# Fitting a nanobody to the helical face of an ANTAR domain protein

The surface covered by the binder is helical. Small alanine, serine, threonine and valine side chains make up much of it, interspersed with aromatic, charged and other residues. It belongs to an ANTAR domain-containing protein from Streptomycetaceae, and the sequence used may represent only one domain.

Target sequence: MDIPRRLIELQRAVEAADNRYRSNAGENATVALAVWSDATAALVQGITDCAEEQGVPRREVERALEQAMRPPLPLD

The binder is a 123-residue nanobody (VHH), initially without a reliably modelled binding pose.

Starting sequence: QVQLQESGGGLVQAGSSLRLACAATGSSFSGYVVGWYRQAPGKQRGMVAIILPDGGTNYADSVKGRFTISRDNAKNTVYLQMNSLKPEDTATYYCHAARRREDGGYGGADSYWGQGTQVTVSS

Computed backbone of the complex, before any changes:
């Protein structure tokens, strides 16, 4: 299935905030975790909305998002 | 799984205080990042305050010094104390709880929303 670009962008934002949290301490880690929480809330809602719109289980949207985030395999 | 129930909203005059509560059932949320968000008509839902599992807090600039988030893990409840309320604080307030997954799954955070409680501040 085609994954909306917005879901890909939200997944990237979640991952970036998580990386920032792990790479920082103090106030910077707290801000990163707040950003992570906001991005996660938006992503979960977006996946739910996408699943409802396409008439598929959430797991199908999650699987398709995972595939869309993978780098393409090299061709011969 | 976790169910969240907000309470404590109402209609108050400007300058008044309210305390919101977000009670969790189903399991403990002591390991969760818990936040209060608000949404006024025609606006996007925005972060108001969050509290980390270790007690660290973060606030939106518009509420700093007026609002205080706290958690009571024994009661499985997070509170938002709102002082010096302004008409601009009028919104539906939502509780959100999320826990990072150790396995790093896509879209797979443990994340839950409450149904919201209305706060209306009249001038």

All structures and outcomes here are computed, so every effect on binding is a prediction rather than a measurement. Numbering is sequential along each chain and follows no antibody scheme. Each trial makes substitutions in the baseline, the best binder so far, and is judged against it.

## 1. N58V

N58V, in CDR2, is expected to enhance affinity. The starting pose is too uncertain to assign contacts to the asparagine, whereas the valine rests against target A34. A compact nonpolar side chain plausibly suits this alanine, whose methyl group offers no hydrogen-bond partner for an amide. N58V enters the baseline.

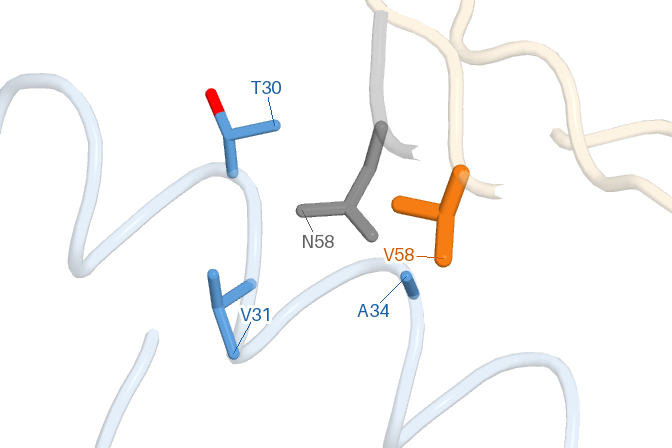
N58V beside target T30, V31 and A34, with the old side chain gray, the new one orange and target residues blue. In every panel, a dashed line is a polar contact in that particular model; the text goes by what most predictions agree on, which may be fewer bonds.

## 2. I50R and G105S

With I50R in CDR2 and G105S in CDR3, predicted affinity is much lower. In the baseline, binder I50 lies against target A34 and binder G105 grazes target Q11, but the variant cannot be placed reliably. Arginine may be ill suited to a nonpolar contact, and serine may restrict the loop. Their effects cannot be separated, and neither is kept.

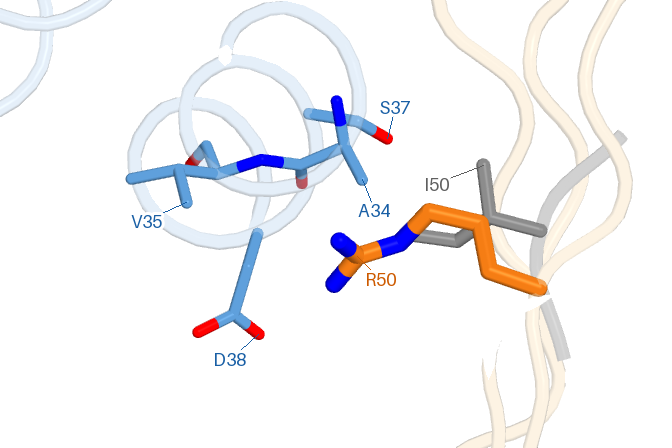
I50R with target A34, V35, S37 and D38.

## 3. S111D

The CDR3 substitution S111D is strongly disfavored by the calculation. The serine makes only glancing contact with target T40 and V44, yet with aspartate the pose becomes uncertain. Such marginal contacts do not explain so large an effect. The baseline retains serine.

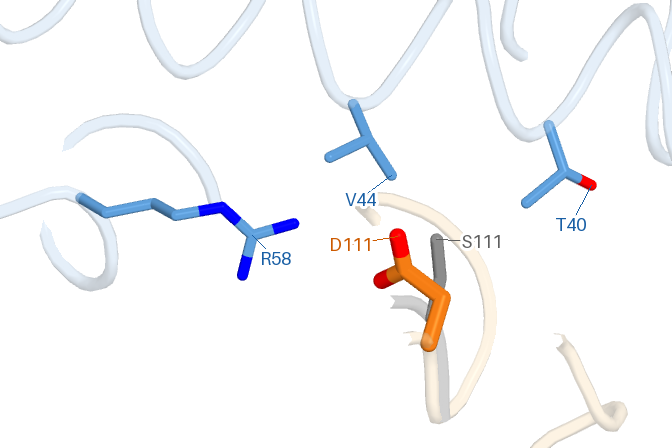
S111D with target T40, V44 and R58.

## 4. V33W and S111L

Combining V33W in CDR1 with S111L in CDR3 is predicted to be very harmful. Binder V33 nestles against target L33, W36 and S37, while binder S111 skims target T40 and V44. No dependable pose remains after the change. Tryptophan may overfill the space valine occupies, although the leucine could also be responsible. Both are discarded.

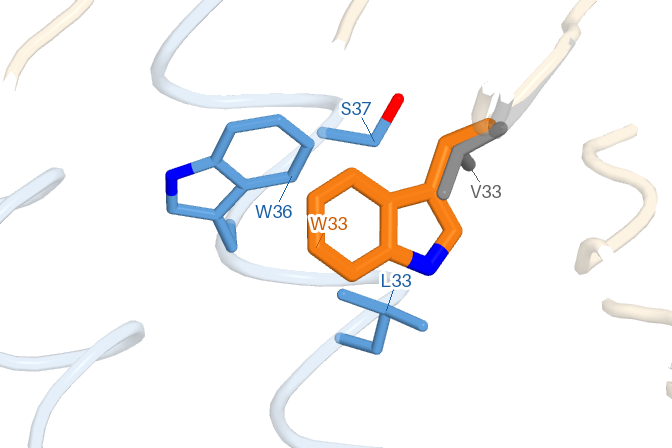
V33W with target L33, W36 and S37, the variant laid onto the earlier design's pose.

## 5. H96T

On introducing H96T in CDR3, the modelled interface deteriorates sharply. The histidine lies against target T40 and A41, and the threonine variant has no well-defined placement. Threonine is probably too short to cover these small residues as the ring does. Histidine stays.

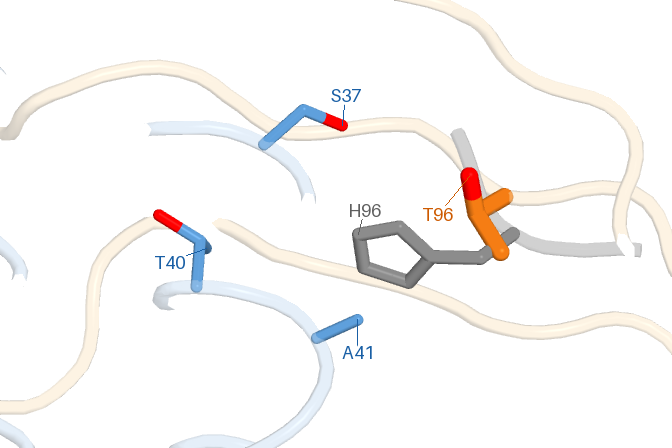
H96T with target S37, T40 and A41.

## 6. I50E

I50E, in CDR2, is expected to reduce affinity greatly. Isoleucine's contact with target A34 gives way to an uncertain pose, as in trial 2. Both charges have now fared poorly here, though only glutamate has been tried alone, which suggests that the site needs a nonpolar side chain. Isoleucine is retained.

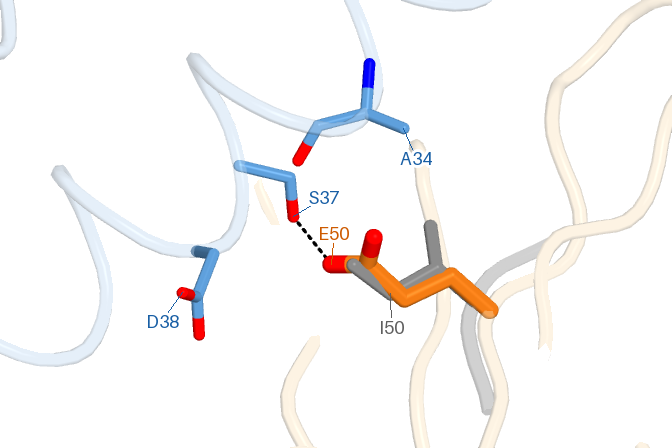
I50E with target A34, S37 and D38.

## 7. G107R

G107R, in CDR3, leaves predicted affinity about the same. The glycine's backbone hydrogen bond to target Q11 is replaced by arginine packing against target E66. Binder Y106 leaves E66 for target L43 and I47, and framework Y37 gains a hydrogen bond to target D38. The loop appears to trade one set of contacts for a comparable one, and the baseline is unchanged.

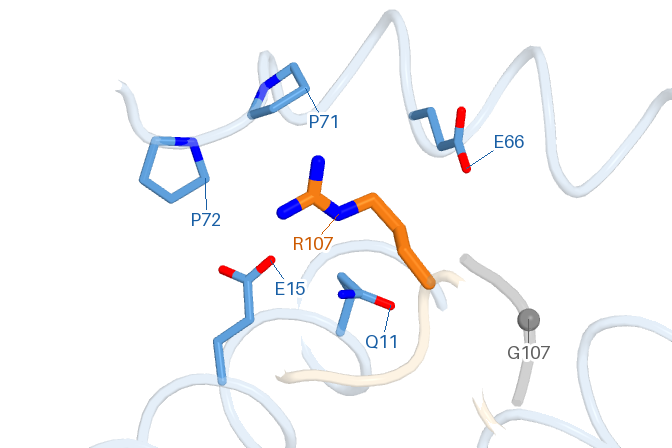
G107R with target Q11, E15, E66, P71 and P72, the old binder laid onto the new pose.

## 8. A98P

The calculation heavily disfavors A98P in CDR3. Alanine sits against target W36, whereas the proline variant finds no convincing pose. Proline removes a backbone hydrogen-bond donor and constrains the chain, which may distort the base of the loop. Alanine remains.

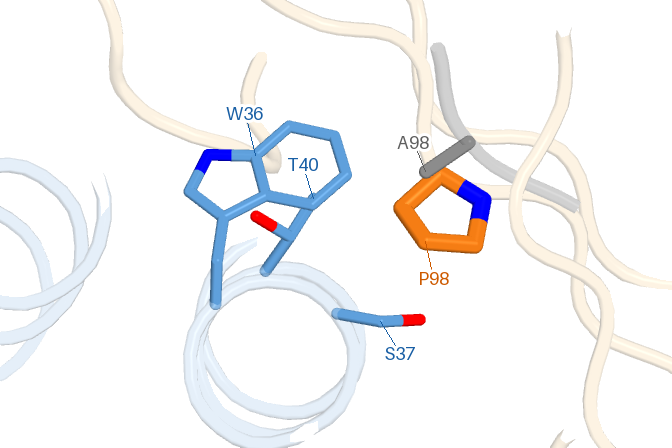
A98P with target W36, S37 and T40, the variant laid onto the earlier design's pose.

## 9. A98V and Y106R

Together, A98V and Y106R in CDR3 are predicted to be harmless, though without benefit. Valine extends the alanine's contact with target W36 to S37 and T40. Arginine finds no lasting partner, giving up the tyrosine's contacts with target Q11, E66 and M69, while binder A109 settles against target W36. The substitutions may each matter little or may offset one another. Neither is carried forward.

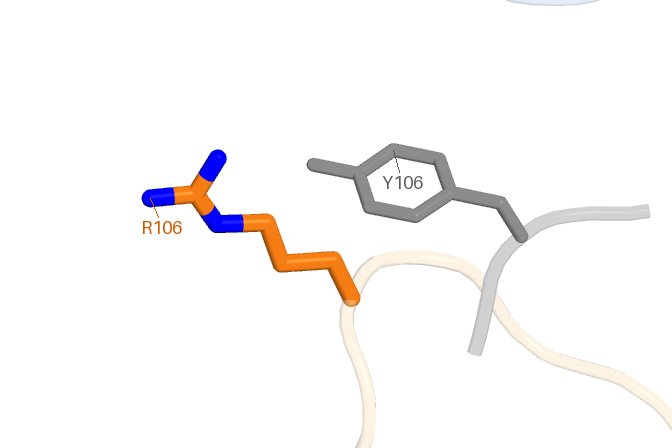
Y106R, the old binder laid onto the new pose, with no target residue close enough to be drawn.

## 10. L52F

Predicted affinity is far lower with L52F in CDR2. Leucine fits against target T30 and L33, but phenylalanine leaves the binder's position unresolved. Since both are hydrophobic, the likely difficulty is the size and rigidity of the ring so close to the helix. The substitution is dropped.

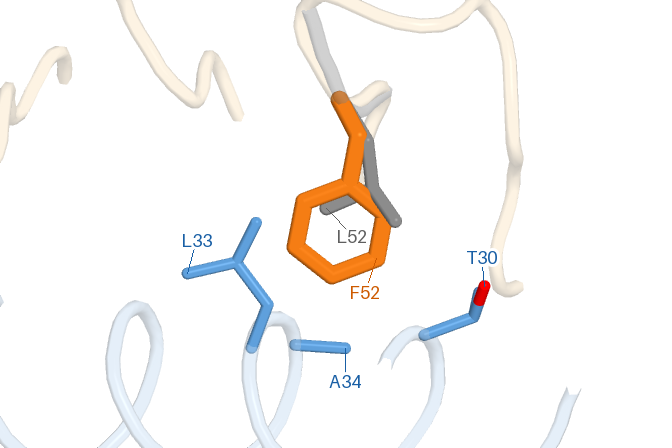
L52F with target T30, L33 and A34, the variant laid onto the earlier design's pose.

## 11. L52V and Y106G

With L52V in CDR2 and Y106G in CDR3, the modelled interface improves. The smaller valine preserves leucine's contacts with target T30 and L33. Glycine exchanges the tyrosine's packing against target Q11, E66 and M69 for a backbone hydrogen bond to Q11.

Binder A109 again meets target W36, as in trial 9, so removing the tyrosine may let the loop settle differently. Neither substitution can be credited alone, and both enter the baseline.

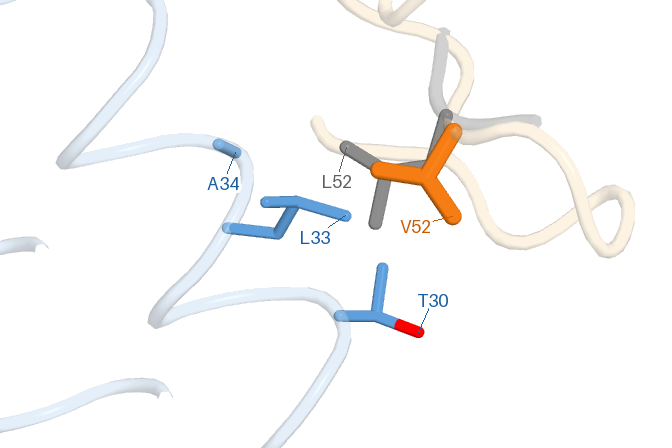
L52V with target T30, L33 and A34.

## 12. G104S

G104S, in CDR3, is predicted to be neutral. Neither glycine nor serine maintains contact with the target, so the added hydroxyl presumably faces solvent. The baseline keeps glycine.

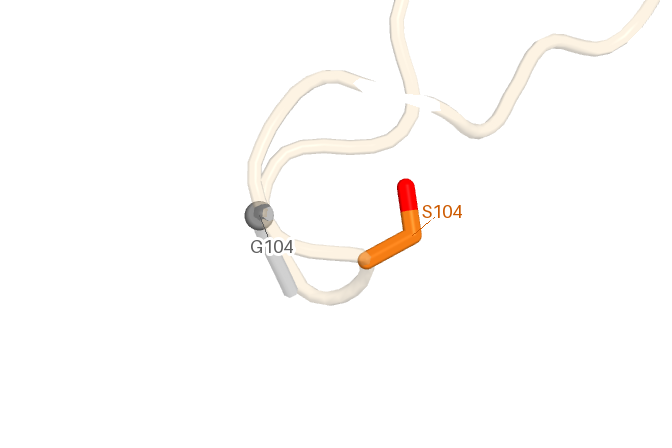
G104S, with no target residue close enough to be drawn.

## 13. G56Q and A109V

G56Q in CDR2 and A109V in CDR3 are together expected to reduce affinity substantially. Glutamine turns a faint contact with target T30 into a firmer one, and valine adds target T40 to the alanine's contact with W36. However, binder R100 loses its packing against target L33. The added bulk may displace neighboring side chains, although either substitution could be the cause. Both are set aside.

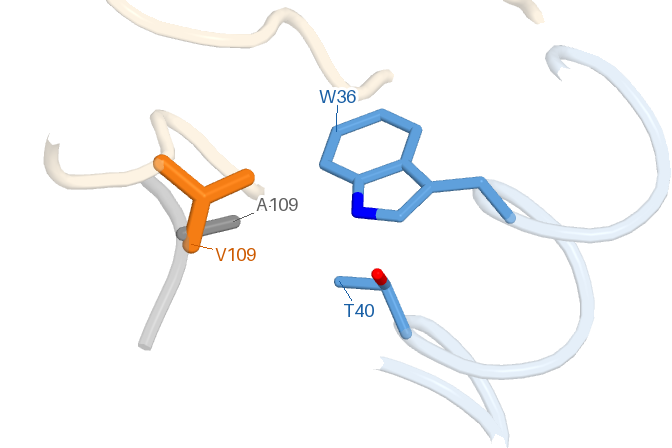
A109V with target W36 and T40.

## 14. A98V

Made alone, the CDR3 substitution A98V is disfavored by the calculation. Valine keeps the contact with target W36 and adds S37, so no lost contact explains the decline. Its branched side chain may fit awkwardly, a cost that Y106R or the different baseline could have masked in trial 9. Alanine is kept.

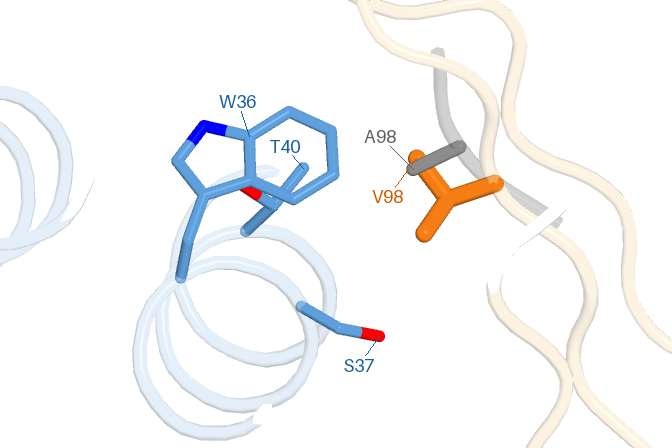
A98V with target W36, S37 and T40.

## 15. S111D

In the present baseline, S111D in CDR3 is predicted to be harmless. Where serine brushes target T40 and V44, aspartate rests against V44, and framework Y37 gains a hydrogen bond to target D38. The contrast with trial 3 suggests that tolerance here depends on the rest of the binder, which now carries L52V and Y106G. With no clear gain, serine stays.

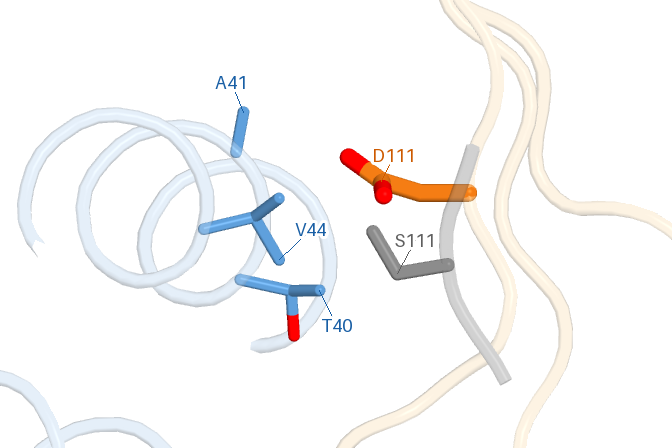
S111D with target T40, A41 and V44.

## 16. R99D and A109I

Predicted affinity is lower when R99D and A109I are made together in CDR3. Position 99 only skims target W36 with either side chain, while isoleucine abandons the alanine's contact with W36 for target L43 and V44. Binder V33 gains contact with target W36, and binder H96 with target T40. The shift at 109 or the charge reversal at 99 may outweigh these additions. Neither substitution is retained.

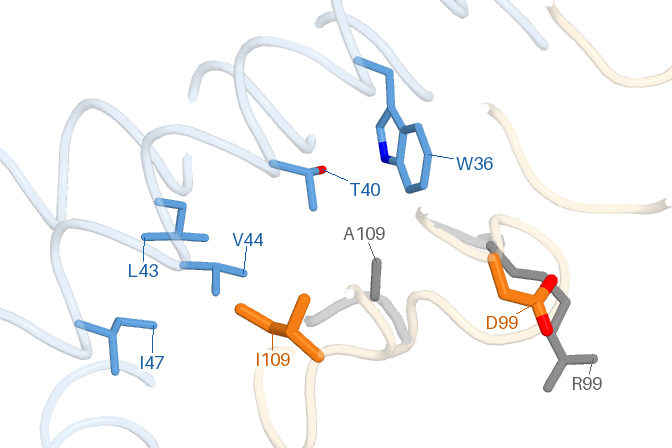
A109I and R99D with target W36, T40, L43, V44 and I47.

## 17. T57V

The calculation is indifferent to T57V in CDR2. Both side chains have similar shapes and only graze target T30, so exchanging a hydroxyl for a methyl group appears to matter little. The baseline is unchanged.

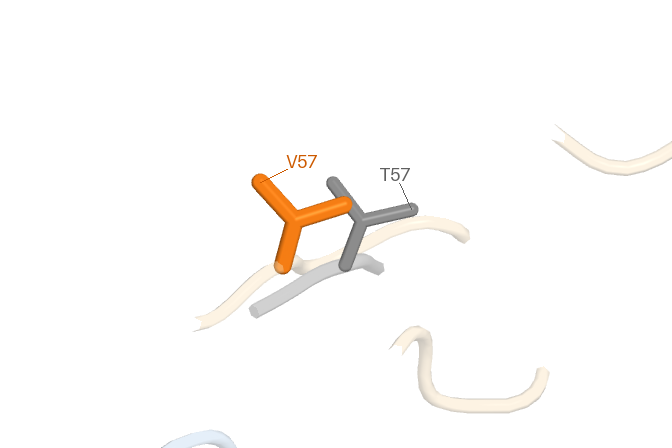
T57V, with no target residue close enough to be drawn.

## 18. R100Y

R100Y, in CDR3, is expected to enhance affinity. Arginine forms a salt bridge with target D18 and lies against Y21, L33 and W36, but also brings its positive charge near target R22. Tyrosine instead hydrogen bonds to D18 and contacts all five residues. It probably succeeds by removing the repulsion while keeping a polar partner for the aspartate and offering a ring to the aromatic patch.

In the framework, binder Y37 gains a hydrogen bond to target D38, and binder W113 one to the backbone of target A41. R100Y enters the baseline.

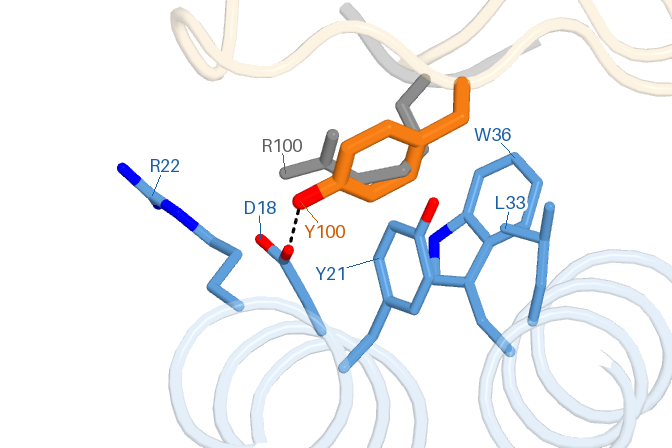
R100Y with target D18, Y21, R22, L33 and W36.

## The final design

The best design overall carries L52V, N58V, R100Y and Y106G. The calculation favors it far above the starting nanobody, although confidence in its modelled interface is only moderate.

Final sequence: QVQLQESGGGLVQAGSSLRLACAATGSSFSGYVVGWYRQAPGKQRGMVAIIVPDGGTVYADSVKGRFTISRDNAKNTVYLQMNSLKPEDTATYYCHAARYREDGGGGGADSYWGQGTQVTVSS

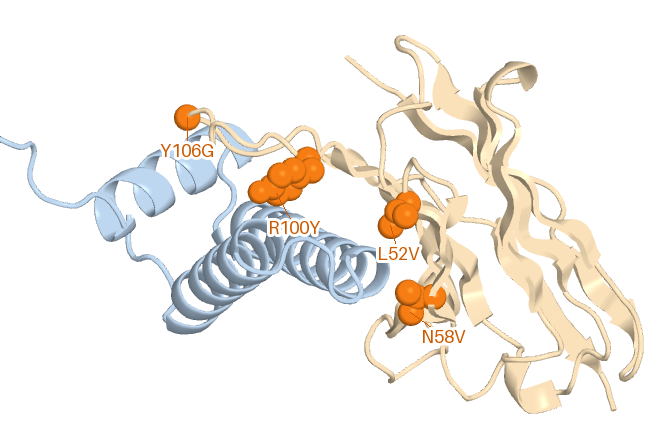
The final complex, with the target pale blue, the binder pale orange and side chains that differ from the start as orange spheres.

## What this target asks of a binder

The predictions favor compact nonpolar side chains over the target stretch from T30 to S37. Binder V33 covers target L33 and S37, I50 covers A34, V52 covers T30 and L33, and V58 covers V31 and A34. Against target W36, alanine is the preferred residue at binder position 98. The patch formed by target D18, Y21, R22, L33 and W36 suits an uncharged aromatic hydrogen-bond donor, supplied by binder Y100, with the backbone of binder E102 also bonding to R22.

Farther along, binder H96, Y37 and W113 gather around target A41, and the predictions favor keeping the histidine ring. Framework residues provide polar anchors, with hydrogen bonds from Y37 to target D38, R45 to target Q45, and W113 to the A41 backbone. Binder positions 57 and 104 tolerate the small changes tried, and position 106 does not need a large side chain.

The predictions argue against charge at binder position 50, phenylalanine at 52, and proline or valine at 98. Added bulk at 33, 56 or 109 is also suspect, though it is tested only in paired substitutions. On this surface, extra contacts alone do not ensure higher predicted affinity, and side chains matched to the local space and charge fare best.